The surface this nanobody covered, on a pimeloyl-ACP methyl ester carboxylesterase, was made of short helices and the loops beside them, with hydrophobic side chains lying among arginines and aspartates. All the structures and binding effects were computed, and none of these nanobodies was made or assayed.

The target sequence was: MSSGHSVDVDGVRIAYDDRIPEGESAIESPPIVLVHGFASSRTNNWLDSGWYETLLEADRRVIALDCRGHGESGTPHDPAAYETDTMAKDVVALLDHLEIETADLLGYSMGGRLSLELLHTYPDRFNAGVLAGIGSATLSASDIGDAIADGLTADDPSNISNPVGRRFRTFAETTDNDLDALAACARARTPPADWEQVGEIDQPVAVVAGEDDDLVGDPEELADGFPNAEAVVVPGADHLTTVPDDRFSEGVVDFLEREGL

The starting nanobody was: QVQLQESGGGLVQAGGSLRLSCAASGRISSNFDMGWFRQAPGTEREFVAAIDLLFGVTYYADSVKGRFTISIDKAKNTVYLQMNSLKPEDTAVYYCAAFEITSNLNLYEYWGQGTQVTVSS

Here is the predicted structure of the unmutated complex.
């Protein structure tokens, strides 16, 4: 049931899955929206790692989109199409299309940063958020986006001199994405979050990162900036191995249950 | 901090082979990429080969593909460059480099002092 579900947002097609738990009981928990990381997709990040099954078994309706530029979604090649507020608006437009007034969020990496934006900019649409694969690094600017984009657009991967660009090119090729769209996404200016923005998010938050994820900084430091948050550190996991780790998925389910969601 | 020391350079006839070694002192982990660069007189330093320690993927400049092989012995913290079918245009100072990718995707670069490779015709 992967093809055929989409919504147009300002001329960009946004592909998604909408999975409803089997059962006779009315679903009392809100839907959960899954937002994948850069150069990934709803399939690579969530479906293939078992997240749909885990959340459906926890009686959650699962909404998972391919972000613009990714997966089966539209692939504009203009960096202006990938500003943080534009990408965040896709999620709200999807909820409006599905007639969902409120949902919970689970975002990984790029999706974690977008979920932080969503909680702040659309506080009445989201009850709680799991911000995963991010930490204190999201509070600092990064200027590596051009190096990533140069790696993604290089004619020959062997000519990529910047190791971050090489690493992202290798990953992007395993996920069958439009490299030019990913490059536009990487060139887009994503402003860092700041402590005022973080401090204004009143919803319950879990900040999740792998113990060995050196890319994200300190998840506990980030969590401390929210009025109502906790940090979850996944033992021995890095930026990639955190996603399929059962302690991540179990931690998310536990967090949602503790918050009555 | 990482310190790098190259060895194995020298004079070799065209068509011959050399094996360069780069011993790293300090901790090397999956957040590092290791590589070889070279610089001939009057030119800019150019990429030769790299290995990504997270994915284990190797990369080669077009000019050396099929002739050079990069490898790592993690137990010895040593990166190798096997150079076969050497040509006079391979003559250069060869530098080992380590690139540490840290939080916020910052790069810290570590460079060796270089080892001369000279290929006579």

Numbering ran sequentially along each chain, with no antibody scheme, so every residue named above 121 belonged to the target and the rest to the nanobody. Each variant was compared with the parent sequence, meaning the best design up to that point.

We began in CDR1 with Asp33 to Glu, and predicted binding was stronger. Aspartate had packed against the target's Pro163 and formed salt bridges with Arg166 and Arg167. Glutamate, one carbon longer, kept all but the Arg167 bridge. The benefit may have arisen elsewhere, since the nanobody's Arg27 now paired with Asp214 and its Asn31 touched Leu215. This variant became the parent sequence.

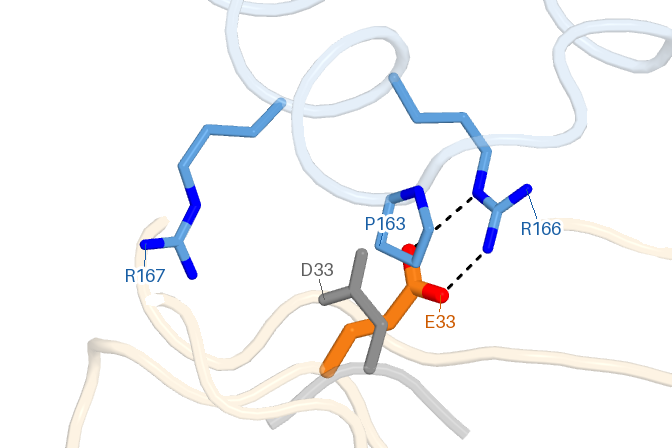
Asp33 to Glu beside Pro163, Arg166 and Arg167, with the old side chain gray, the new one orange and target residues blue. Only one of the repeated predictions is pictured each time, with dashes for its possible hydrogen bonds; a bond that most other predictions lack is treated as absent in the text.

With Leu105 to Tyr, in CDR3, the modelled interaction got much stronger. In the parent, leucine had reached only the target's Ile144, whereas tyrosine also lay against Val164, Phe168 and Leu215. The broad ring probably filled this hydrophobic patch better. Next door, Asn104 gained a hydrogen bond to the target backbone at Ala137. Tyr105 was carried forward.

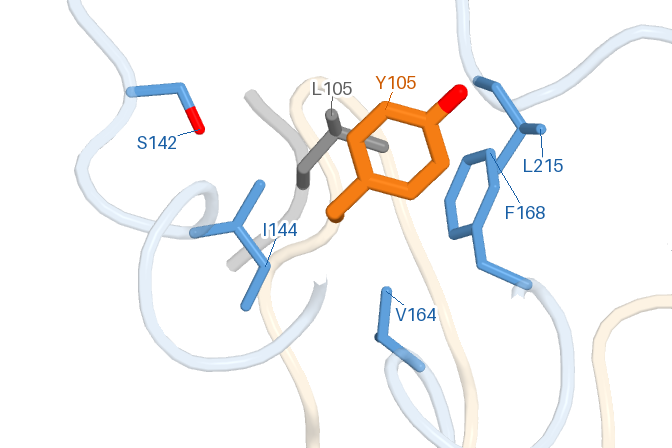
Leu105 to Tyr among the target's Ile144, Val164, Phe168 and Leu215.

Phe55 to Trp together with Val57 to Pro, both in CDR2, greatly reduced predicted binding. Phenylalanine had packed against the target's Arg167, Thr170, Phe171 and Leu240. Tryptophan lost Thr170, while proline settled against that residue, which valine had only grazed. The contacts explained little, although the larger ring or proline's constrained backbone could have strained the loop.

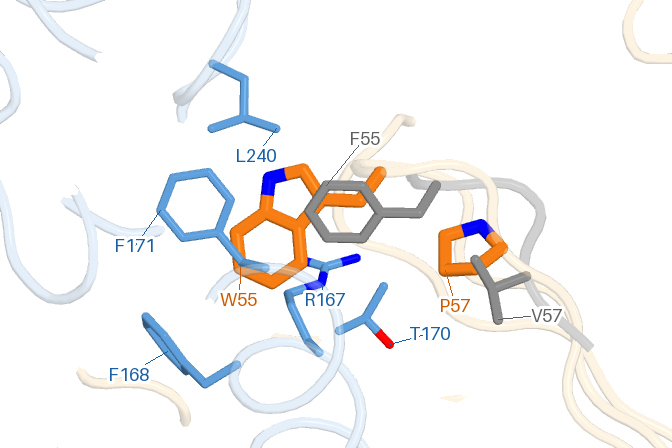
Phe55 to Trp and Val57 to Pro, near the target's Arg167, Thr170, Phe171 and Leu240.

A variant combining Leu54 to Ile in CDR2 with Tyr105 to Leu was predicted to bind far more weakly. Isoleucine kept both of leucine's target partners, Arg167 and Leu240. Leu105, however, gave up Val164 and Leu215, and Asn104 lost its bond to Ala137. Since tyrosine had already outperformed leucine on its own, the reversal was the likelier cause.

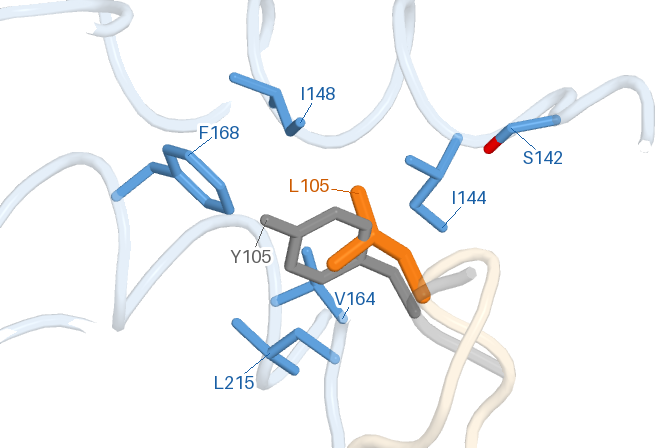
Tyr105 to Leu, facing the target's Ile144, Val164, Phe168 and Leu215.

Under Phe99 to Lys and Ser103 to Leu, both in CDR3, the modelled interface deteriorated sharply. Phe99 had rested on the target's Pro163, and Ser103 had made a backbone-to-backbone hydrogen bond with Asp214. The variant could not be placed reliably, so its contacts were unknown. A charge replacing a packing ring, or extra bulk at the serine position, might have been responsible.

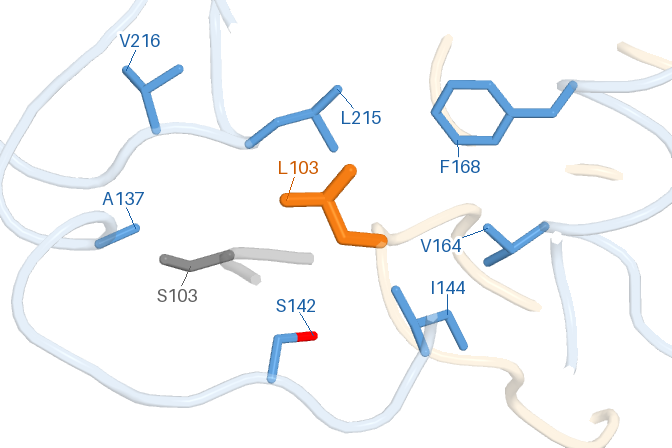
Ser103 to Leu, with the variant laid onto the parent's pose near the target's Ala137, Leu215 and Val216.

Back in CDR1, Phe32 to Asp made predicted binding weaker. Both side chains only brushed the target's Arg167, and the new carboxylate formed no salt bridge. Other contacts rearranged, with the nanobody's Ser30 and Ile101 both losing Arg167, although Asn31 picked it up. The phenyl ring may have been supporting the nanobody's own loops.

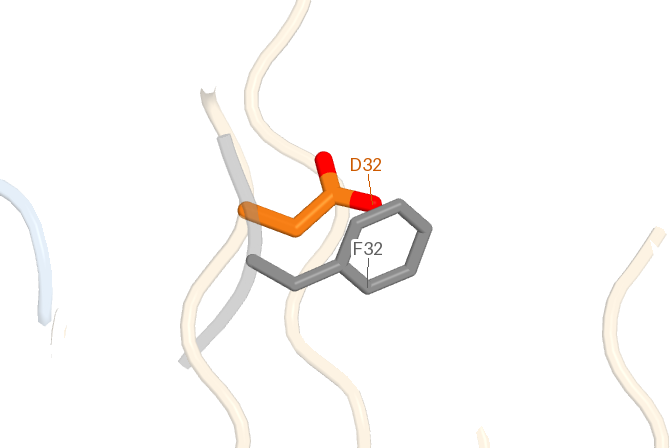
Phe32 to Asp, with no target residue close enough to be drawn.

Thr102 to Ile, in CDR3, left predicted binding essentially unchanged. Either residue merely skimmed the target's Asp214 and Leu215, so the added hydrophobicity presumably had little to bury against. The nanobody's Ser30 gained a hydrogen bond to Asp238 without evident benefit, and the parent sequence stayed as it was.

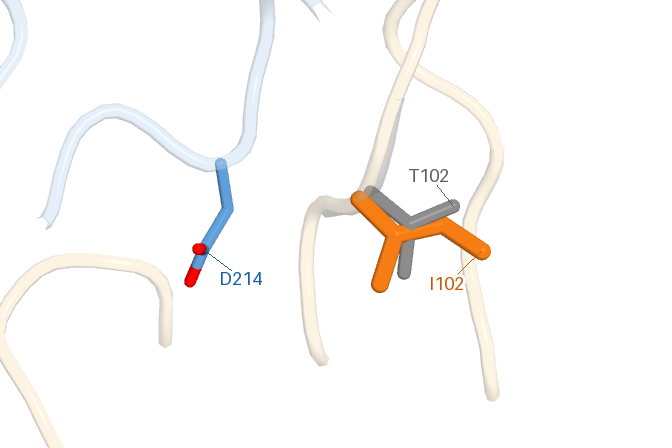
Thr102 to Ile beside the target's Asp214.

One position earlier, Ile101 to Leu made the modelled interaction much weaker. Isoleucine had packed against the target's Val164 and Arg167, and leucine exchanged Arg167 for Leu215. The hydrogen bonds from Ser103 to Asp214 and from Asn104 to Ala137 also disappeared. These side chains are isomers, so moving the branch point apparently sufficed to unsettle the loop.

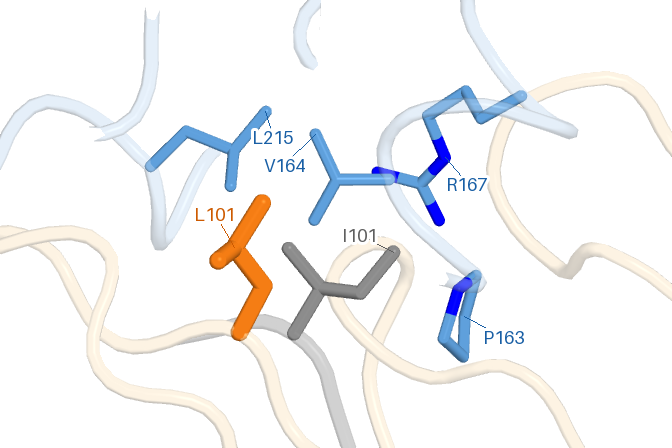
Ile101 to Leu among the target's Pro163, Val164, Arg167 and Leu215.

For Val57 to Gln with Ile101 to Tyr, predicted binding was greatly reduced. Glutamine made fuller contact with the target's Thr170 than valine had, but tyrosine kept only Val164 and lost Arg167. The nanobody shifted, and Ser103 let go of Asp214. A poorly accommodated phenol was a plausible cause, though neither substitution was examined alone.

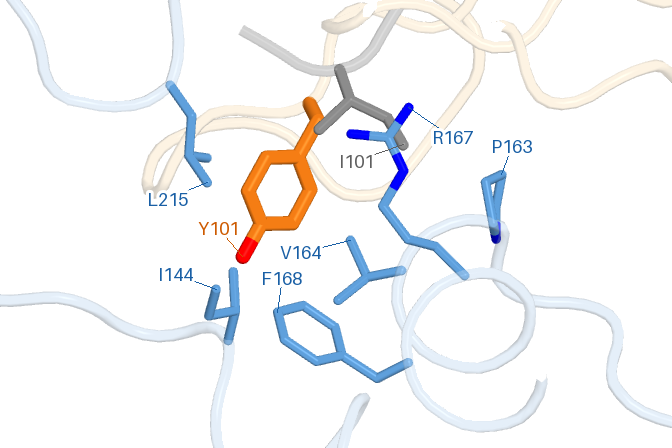
Ile101 to Tyr, near the target's Pro163, Val164, Arg167 and Phe168.

Pairing Ile101 to Pro with Ser103 to Gly produced a large drop in predicted binding. Proline touched the target's Leu215 in place of Val164 and Arg167, glycine kept no stable contact, and the pose moved. The lost Asp214 bond had needed only backbone atoms, which suggested that stiffening one position and loosening another had reshaped CDR3.

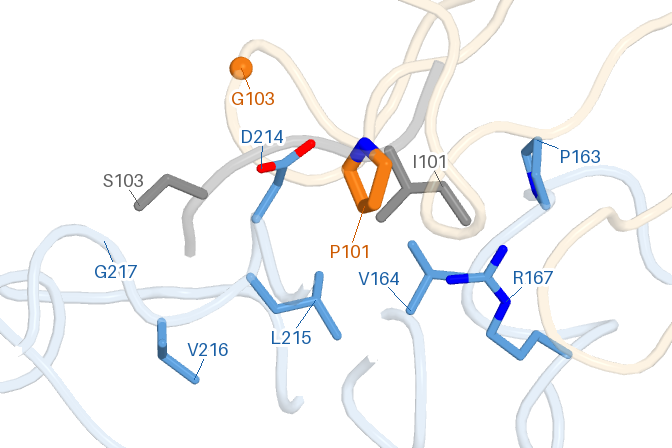
Ile101 to Pro and Ser103 to Gly, with the target's Val164, Arg167, Asp214 and Leu215.

The modelled interface deteriorated badly with Ser103 to Lys and Asn104 to Gly. Asparagine had hydrogen-bonded to the target backbone at Ala137, Ser140 and Ala141, while its own backbone bonded to Ser142 and Leu215. Glycine, lacking the amide side chain, only grazed Asp143. Lys103 found no lasting partner, and the nanobody shifted. Losing this network probably mattered, though the two effects could not be separated.

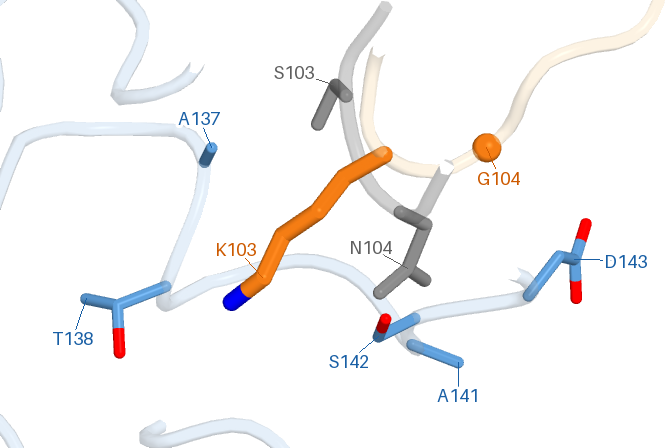
Ser103 to Lys and Asn104 to Gly, with the parent laid onto the new pose near the target's Ala137, Ala141, Ser142 and Asp143.

Leu54 to Glu alongside Ile101 to Phe gave about the same predicted binding as the parent. Glutamate kept the target's Leu240 but lost Arg167 and sat near the like charge of Asp238. Phenylalanine preserved isoleucine's contacts with Val164 and Arg167 and added Pro163. A gain may have offset a loss, or both may have been tolerated. Neither was carried forward.

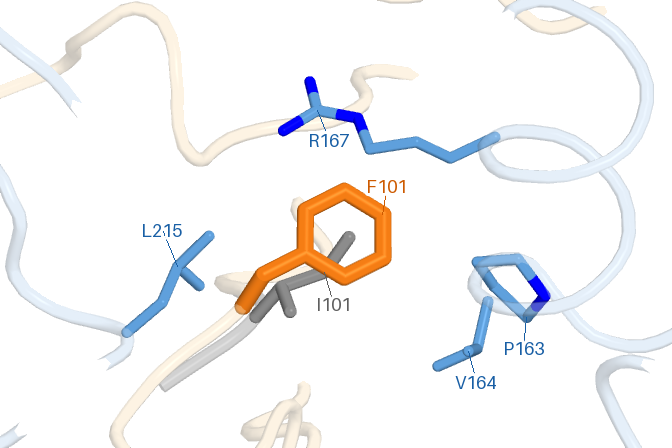
Ile101 to Phe among the target's Pro163, Val164, Arg167 and Leu215.

When Ile101 to Leu was joined by Tyr105 to Phe, predicted binding was much weaker. Leu101 again traded the target's Arg167 for Leu215, and Phe105 retained only Ile144 from tyrosine's patch. Because Leu101 had been very costly alone, this variant could not establish the value of the tyrosine hydroxyl.

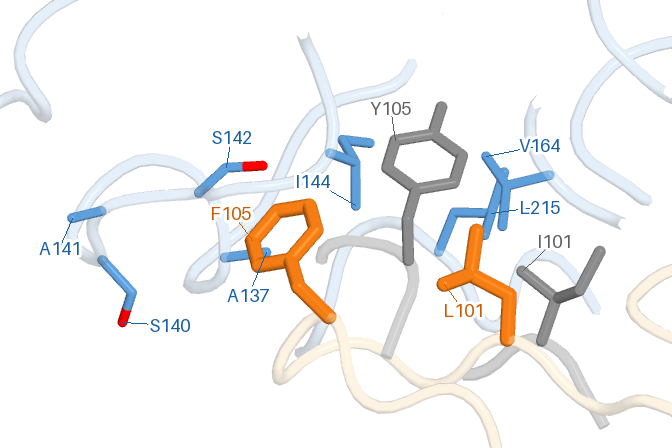
Ile101 to Leu and Tyr105 to Phe, near the target's Ser142, Ile144, Val164 and Leu215.

With Leu54 to Arg and Ile101 to Leu, the nanobody was predicted to bind far more weakly. Arginine kept the target's Leu240 and formed a salt bridge with Asp238, but lost Arg167. So did Ser30, Phe55 and Leu101, which now touched only Leu215. The new charge pair evidently could not make up for the disrupted packing.

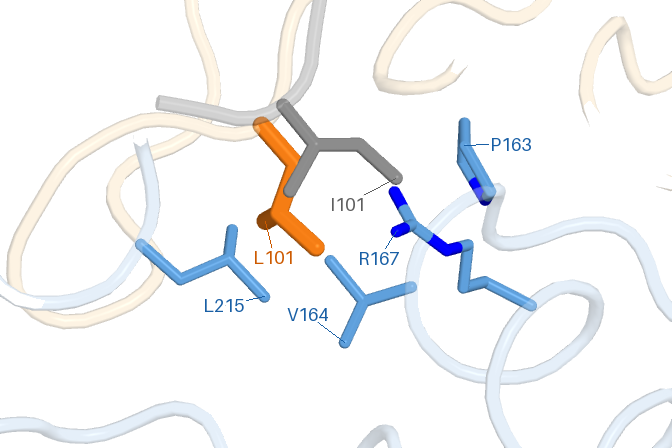
Ile101 to Leu, with the target's Pro163, Val164, Arg167 and Leu215.

Thr102 to Ile combined with Tyr108 to Lys, also in CDR3, improved predicted binding. Position 102 still only skimmed the target's Asp214 and Leu215, and position 108 had no steady partner before or after, so the contacts did not explain the result. Ile102 alone had been neutral, which pointed to the lysine or to the combination. Both entered the parent sequence.

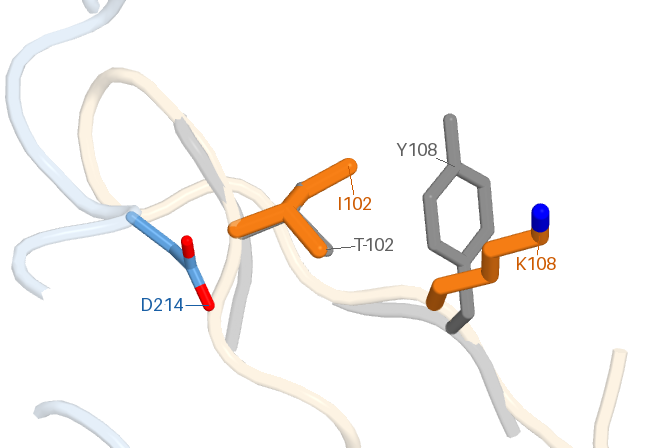
Thr102 to Ile and Tyr108 to Lys, with the target's Asp214.

On that parent, Leu54 to Asn made the modelled interaction weaker. Leucine had spanned the target's Arg167 and Leu240, and asparagine kept only Arg167. A polar amide was probably a poor partner for Leu240, which isoleucine, glutamate and arginine had all still reached. Leucine was retained.

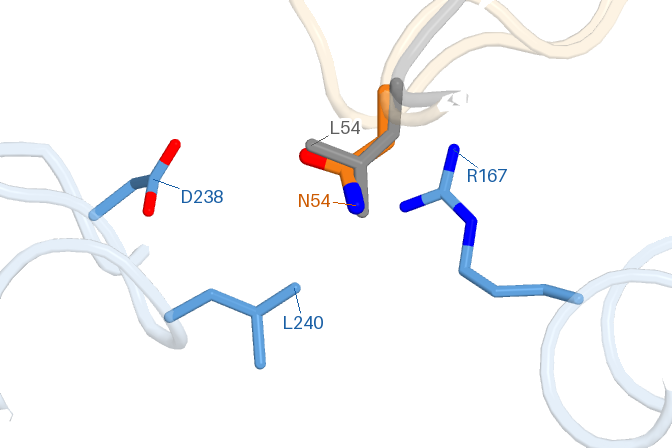
Leu54 to Asn near the target's Arg167, Asp238 and Leu240.

The best design therefore carried Asp33 to Glu, Thr102 to Ile, Leu105 to Tyr and Tyr108 to Lys. Its interface was modelled with confidence, and it was predicted to bind much more tightly than the starting nanobody.

Its sequence was: QVQLQESGGGLVQAGGSLRLSCAASGRISSNFEMGWFRQAPGTEREFVAAIDLLFGVTYYADSVKGRFTISIDKAKNTVYLQMNSLKPEDTAVYYCAAFEIISNYNLKEYWGQGTQVTVSS

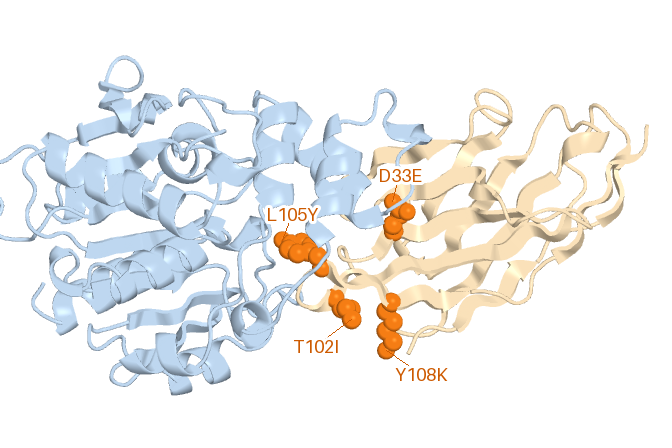
The final complex, with the target pale blue, the nanobody pale orange and side chains differing from the start as orange spheres.

What the predictions favored against this target was, above all, a closely fitted CDR3. They preferred tyrosine at nanobody position 105, covering the target's Ile144, Val164, Phe168 and Leu215. At 101 they favored a hydrophobic side chain touching both Val164 and Arg167, with isoleucine retained and phenylalanine a possible alternative. Ser103 and Asn104 supplied hydrogen bonds to the target backbone and Phe99 covered Pro163, although these three were changed only in paired substitutions.

Outside CDR3, the predictions favored Glu33 paired with the target's Arg166, and Leu54 and Phe55 packed against Arg167 and Leu240. The salt bridges from Asp52 to Arg167 and from Lys65 to Asp156 were present in both the starting and final designs but never probed. The models argued against leucine at 101 or 105, aspartate at 32 and asparagine at 54, and, less directly, against proline or glycine in the contact loops. An extra salt bridge or hydrogen bond brought no predicted advantage when the packing around Arg167 was lost.